# Nanobody design against a Paenibacillus NPCBM/NEW2 domain-containing protein

Target sequence: MENGIKVVLPLFNTEQRTAIKSGSIEYNLEGKYTKLTGSVGIDDKTKNSNALGTLKIIGDGKELTVLGNLKGGDLPKNIDIDITNISKLQISFTRDDNGELIIDLVDAKLY

Starting nanobody, numbered sequentially along the chain: DVQLVESGGGSVQAGGSLRLSCAASGRIDSDTWFAWFRQAPGKEREFVVAIHRSSGLISYADSVKGRFTISVDNAKDTVYLQMNSLKPEDTAVYYCAAIVLRSSGRGYKYYWGLGTQVTVSS

In silico complex, binder last:
């Protein structure tokens, strides 16, 4: 039997992501969770942007997932990441200099 | 529909401490996050710290880790921010927020307090 959803996880620095090349948020998981799920995409506000983005999921300093070359018009990409024993989770996003690009992680959940 | 009232702001010297409170009322479910944000003059509002109401999961901005502690009294729906080792760059209006998953299941609604001023002098 799969563990149920324990926490729905917002990205708190959304406004900082809209105008800047990079940002990140850190969560103290304390090893209490086993899975992170969600859907990664480009916000409709910047769907016509020429910029390319990268979203990284980092656990205890180690890159667990890297989604590169994110661009407007892409279909959303689902993530399902094993975070067992991870104490600190970092969600990092960057973009290049070719315009605004808003990278969304929607329906993020910890199990 | 959440109402938030902050208190506890004031002036302190660098190295000092302050404790902020935020009384929350209205419809507050177990999946709500309580957070503190701050805004210094001429800057964008920035995230400081958040706590998930039911699980106690905490997120901190790097600039305040080890110095600030968030907690919640669920019986009173009151959120606290203990600020230690204060620096002049912590000077800002501090806003309490409640962050609630929209009924559609997609996206979040932010409810904001009016803010409380914190001033840290050298």
């Amino acid at each position: 039997m799969e563990n149920g959803i324990k926490v729905v996880l917002p990205l708190f620095n959304t406004e900082q992501r809209t105008a800047i090349k990079s940002g990140s948020i850190e969560y103290n998981l304390e090893g209490k969770y086993t899975k992170l799920t969600g859907s990664v995409g480009i916000d409709d506000k910047t769907k016509n942007s020429n910029a390319l983005g990268t979203l990284k999921i980092i656990g205890d300093g180690k890159e667990l997932t890297v989604l590169g070359n994110l661009k407007g018009g892409d279909l959303p990409k689902n993530i399902d990441i094993d975070i067992t024993n991870i104490s600190k989770l970092q969600i990092s996003f960057t973009r290049d200099d070719n315009g605004e690009l808003i990278i969304d992680l929607v329906d993020a959940k910890l199990y | 529909d959440v109402q938030l009232v902050e208190s506890g702001g004031g002036s302190v010297q660098a190295g000092g401490s302050l404790r902020l409170s935020c009384a929350a009322s209205g419809r507050i479910d177990s999946d709500t996050w309580f957070a503190w944000f701050r805004q210094a003059p001429g800057k964008e509002r920035e995230f400081v710290v958040a706590i998930h109401r039911s699980s106690g999961l905490i997120s901190y901005a790097d600039s305040v880790k080890g110095r600030f502690t968030i907690s919640v009294d669920n019986a009173k729906d009151t959120v606290y921010l203990q600020m230690n080792s204060l620096k002049p760059e912590d000077t800002a209006v501090y806003y309490c927020a409640a962050i609630v998953l929209r009924s559609s299941g997609r996206g979040y609604k932010y409810y904001w307090g009016l803010g409380t001023q914190v001033t840290v002098s050298s």

All structures and binding effects here are computed, not measured, and may be mistaken.

## Trial 1

Q: What does L57F, in the binder's CDR2, do?

A: L57F is predicted to weaken binding greatly against the starting design, our first reference. L57 rests against target V7 and L29, whereas the variant cannot be placed reliably on the target. A rigid aromatic ring may not fit where the leucine does.

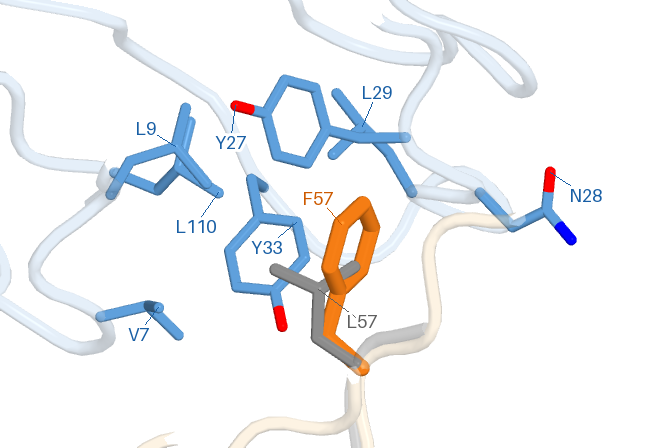
L57F overlaid on the earlier pose near target V7, Y27 and L29, with the old side chain gray, the new one orange and target residues blue. Here and below, any dashes link polar atoms that lie close in one sampled model; the text goes by what most predictions agree on, which may be fewer bonds.

## Trial 2

Q: How does H52I, also in CDR2, compare?

A: H52I ranks far lower. H52 lies against target V7, and with isoleucine no dependable binding mode emerges. Although valine is a hydrophobic partner, the flat shape or polarity of histidine may matter more than added hydrophobicity.

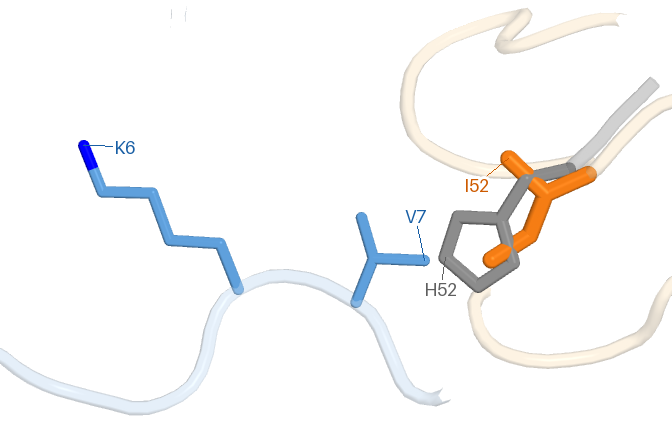
H52I beside target K6 and V7.

## Trial 3

Q: What happens with L57Y?

A: A large weakening of binding is predicted for L57Y. The leucine's contacts with target V7 and L29 give way to an uncertain complex. Tyrosine and phenylalanine fare alike, which implicates their shared ring more than the hydroxyl.

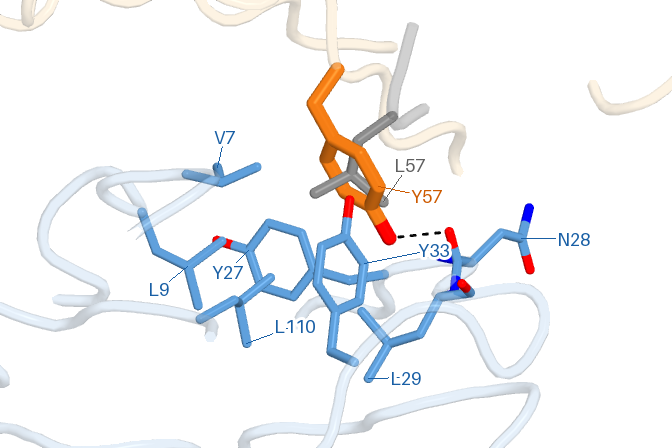
L57Y with target V7, Y27, L29 and Y33.

## Trial 4

Q: What is the effect of Y108R in CDR3?

A: Y108R ranks lower, so the reference stays. Y108 covers target V8 and P10. Arginine keeps P10 and hydrogen-bonds to the backbone of target L9, but loses V8, while binder L57 picks up target Y27. These gains apparently cannot replace a broad ring on a nonpolar surface.

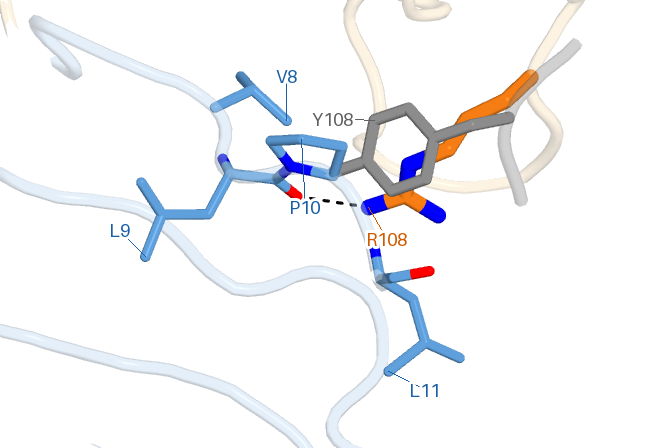
Y108R alongside target V8, L9 and P10.

## Trial 5

Q: How does L57I fare?

A: L57I is predicted to strengthen binding and becomes the reference. Isoleucine retains the leucine's contacts with target V7 and L29 and adds Y27 and Y33. Nearby, the backbone of binder I58 gains another hydrogen bond to target N28, though binder W33 loses contact with target V7. The isomers are equal in size, so branching closer to the backbone probably fits this hydrophobic patch better.

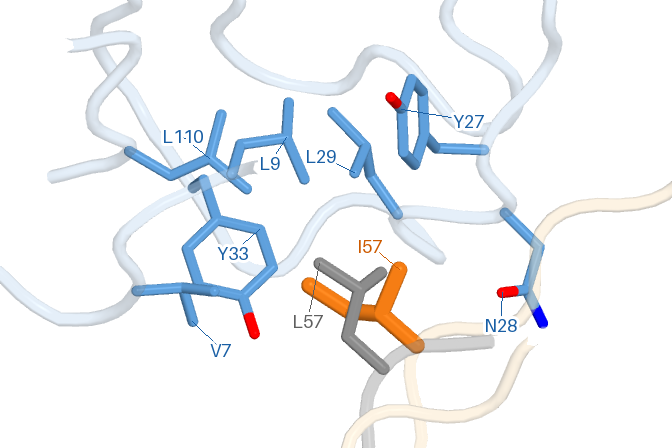
L57I among target V7, Y27, L29 and Y33.

## Trial 6

Q: With I57 in place, what does Y108F do?

A: Y108F ranks higher and is carried into the reference. Phenylalanine touches target V8 and P10, as tyrosine does, and also reaches L9. Removing the hydroxyl plausibly lets the ring settle more fully onto this nonpolar stretch.

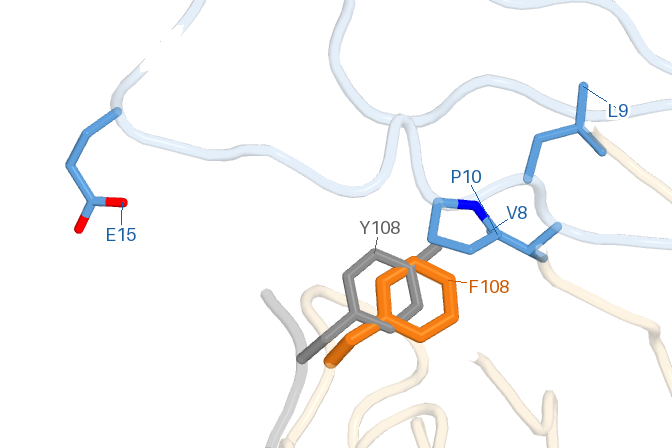
Y108F with target V8, L9, P10 and E15.

## Trial 7

Q: How does A50G, in CDR2, compare with the reference?

A: A50G leaves predicted binding about the same and is not adopted. The methyl group of A50 meets target F12. Glycine only grazes that ring, but binder A35 now contacts it, which may offset the loss.

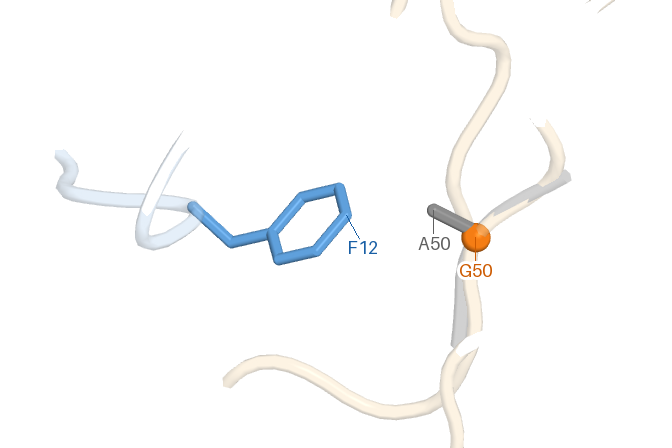
A50G next to target F12.

## Trial 8

Q: What follows from A50Q?

A: A50Q ranks far below the reference. Alanine's contact with target F12 gives way to a complex with no trustworthy arrangement. Binder W33, F37, F47 and I99 also surround F12, so a long polar side chain probably crowds the space that ring occupies.

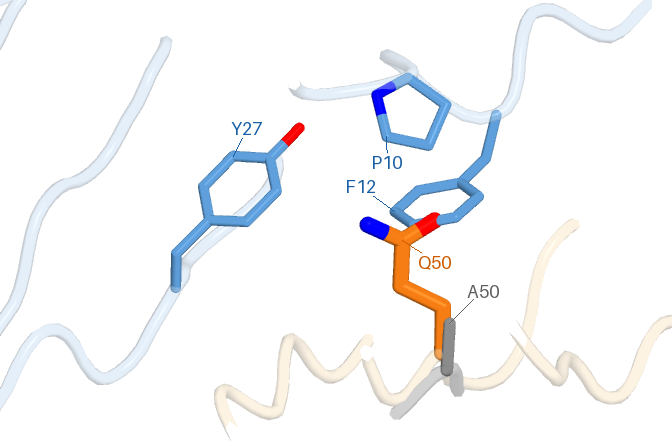
A50Q superimposed on the earlier pose, with target P10, F12 and Y27.

## Trial 9

Q: What does S59T do in CDR2?

A: Binding is predicted to weaken with S59T. S59 hydrogen-bonds to the backbone of target E26 and touches Y27. Threonine keeps both interactions and adds contact with target F12 and I25. The contacts do not explain the decline, but they show that touching more residues need not improve a design.

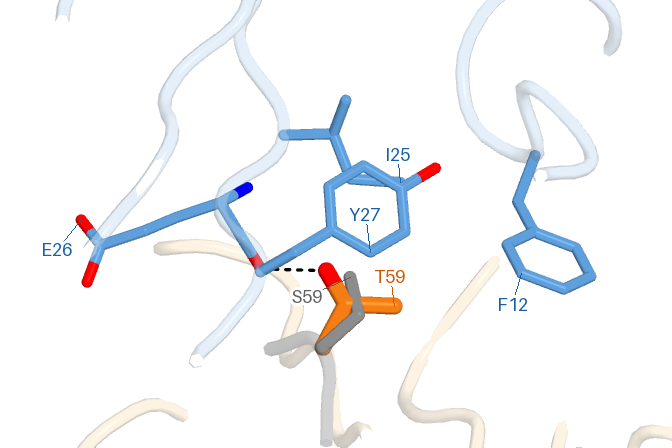
S59T near target F12, I25, E26 and Y27.

## Trial 10

Q: What is the result of H52T?

A: H52T is predicted to weaken binding sharply. Histidine leans on target V7, while the threonine variant has no convincing docked position. Polar threonine and nonpolar isoleucine both branch near the backbone and lack a ring, so shape may be their common problem.

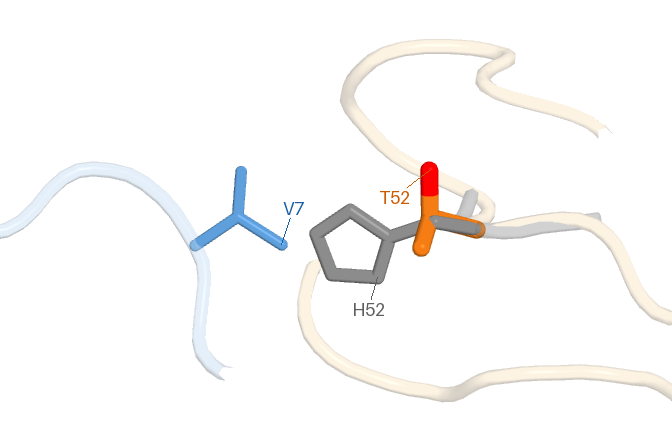
H52T placed on the earlier pose beside target V7.

## Trial 11

Q: How does F108L compare?

A: F108L ranks much lower. F108 spans target V8, L9 and P10, but leucine reaches only P10. Binder W33 regains target V7 without rescuing the result. Together with Y108R, this suggests that position 108 needs the breadth of an aromatic ring, and that hydrophobicity alone is insufficient.

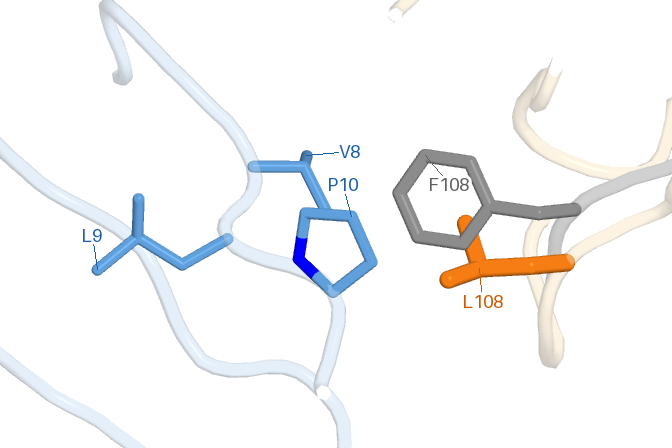
F108L against target V8, L9 and P10.

## Trial 12

Q: What happens with I57H?

A: The prediction is that I57H weakens binding greatly. In the current reference, I57 contacts target V7, Y27 and Y33; with histidine, the binder's placement is unresolved. Like phenylalanine and tyrosine, histidine brings a flat ring to a site that seems to prefer an aliphatic chain.

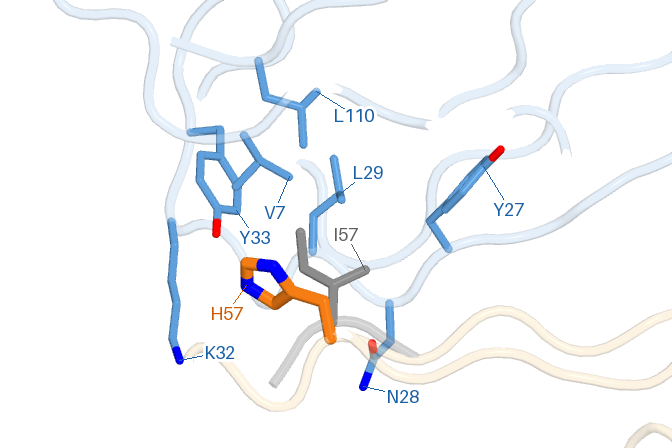
I57H overlaid on the earlier pose, with target V7, Y27, L29 and Y33.

## Trial 13

Q: What effect does A50E have?

A: A50E ranks far lower. No reliable complex is found once the alanine facing target F12 is replaced. Glutamate would add a charge beside a nonpolar ring, but neutral glutamine fares similarly, so size or polarity may be enough to explain both.

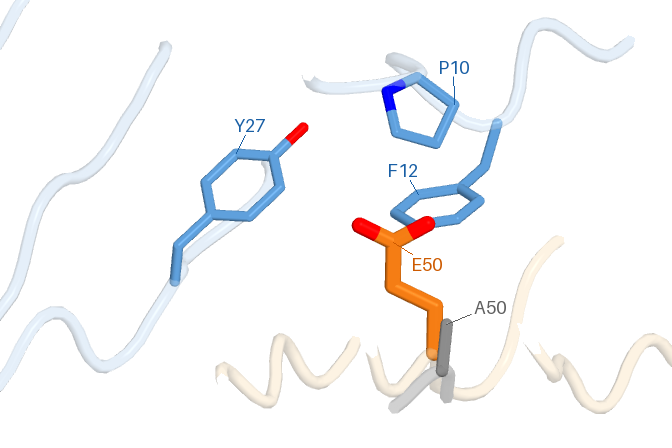
A50E set on the earlier pose near target P10, F12 and Y27.

## Trial 14

Q: How does I57N fare?

A: I57N is expected to weaken binding severely. Isoleucine nestles against target V7, Y27 and Y33, whereas the asparagine variant's position is uncertain. Asparagine is fairly compact, so the likelier difficulty is a polar amide in hydrophobic surroundings.

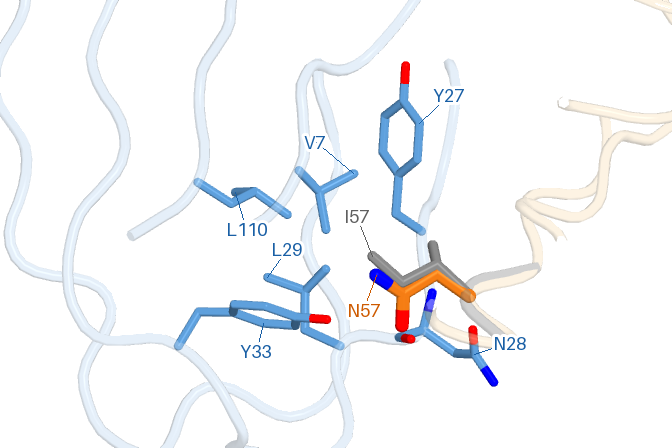
I57N superimposed on the earlier pose among target V7, Y27, L29 and Y33.

## Trial 15

Q: What does A50P do?

A: A50P ranks lower than the reference. Proline touches target F12 just as alanine does, so the contacts offer no explanation. Its ring restricts the backbone and removes an amide hydrogen, which may disturb the local fold.

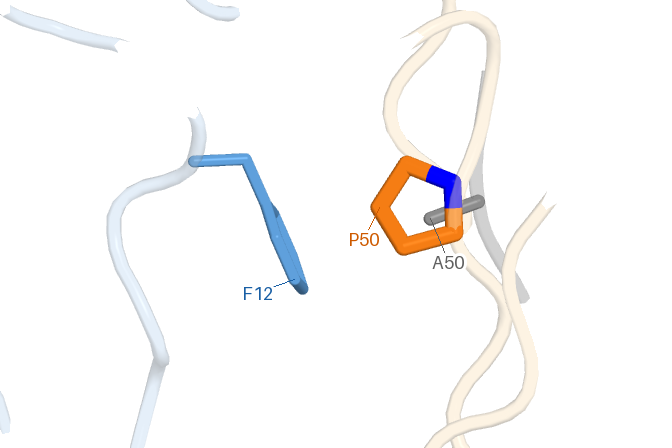
A50P facing target F12.

## Trial 16

Q: What follows from I58S, in CDR2?

A: Binding is predicted to strengthen with I58S, which joins I57 and F108 in the reference. I58 hydrogen-bonds to target N28 only through its own backbone. Serine keeps the backbone-to-backbone bond, and a side-chain bond to N28 replaces the other backbone interaction. Binder I57 also regains target L29. A small hydroxyl-bearing residue plausibly suits this polar neighbor better than a bulky hydrocarbon.

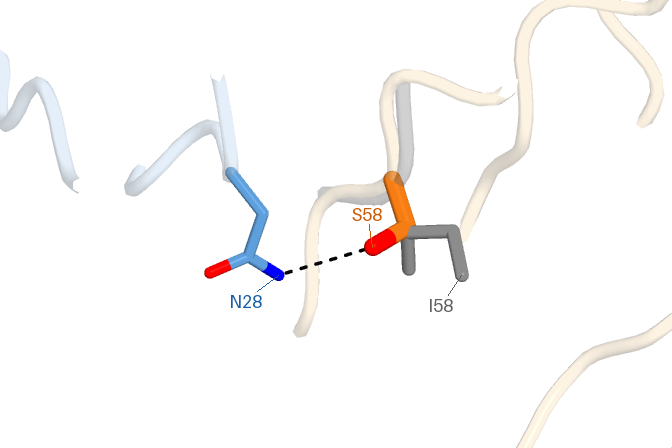
I58S beside target N28.

## Trial 17

Q: How does S58K compare?

A: S58K ranks about level with the reference, which keeps serine. Lysine preserves the backbone pairing with target N28 but loses the side-chain hydrogen bond. That bond therefore seems dispensable, and the gain from I58S may owe more to replacing isoleucine with a polar residue.

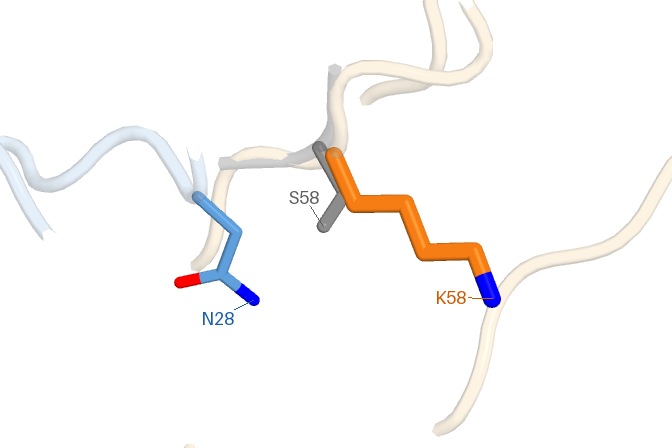
S58K beside target N28.

## The final design

The best design carries L57I+I58S+Y108F. It ranks far higher than the start, and its interface is predicted with confidence.

Final sequence: DVQLVESGGGSVQAGGSLRLSCAASGRIDSDTWFAWFRQAPGKEREFVVAIHRSSGISSYADSVKGRFTISVDNAKDTVYLQMNSLKPEDTAVYYCAAIVLRSSGRGFKYYWGLGTQVTVSS

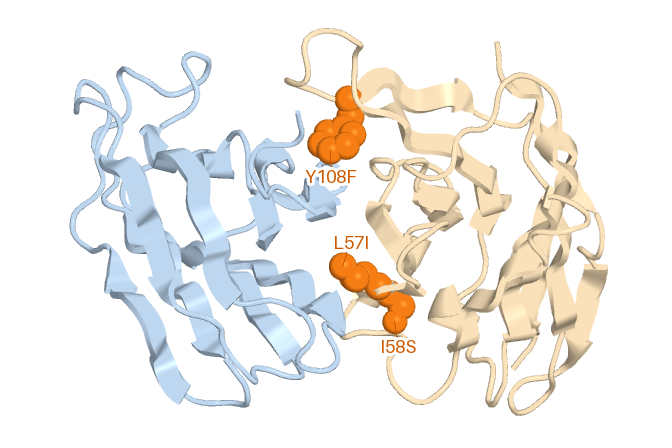
The final complex, with the target pale blue, the binder pale orange and side chains that differ from the start as orange spheres.

## What this target wants from a binder

The predictions favor closely fitted nonpolar contacts. At binder position 57, isoleucine best suits target V7, Y27, L29 and Y33; aromatic rings and asparagine are best avoided. At 108, phenylalanine covers target V8, L9 and P10, ranking above tyrosine, while leucine and arginine fall short.

Target F12 is surrounded by binder W33, F37, F47, A50 and I99. Here the predictions favor alanine or glycine at 50 over glutamine, glutamate or proline. Histidine at 52, against target V7, is strongly preferred to isoleucine or threonine.

Along the target strand at E26 to N28, the models favor backbone pairing at binder position 58, with serine or lysine as the side chain, and serine over threonine at 59.

The final model also has binder L101 against target V8, and salt bridges from binder E46, K65 and R106 to target R17, E26 and D107, respectively. These positions, like W33, F37, F47 and I99, are never varied, so their individual contributions remain untested.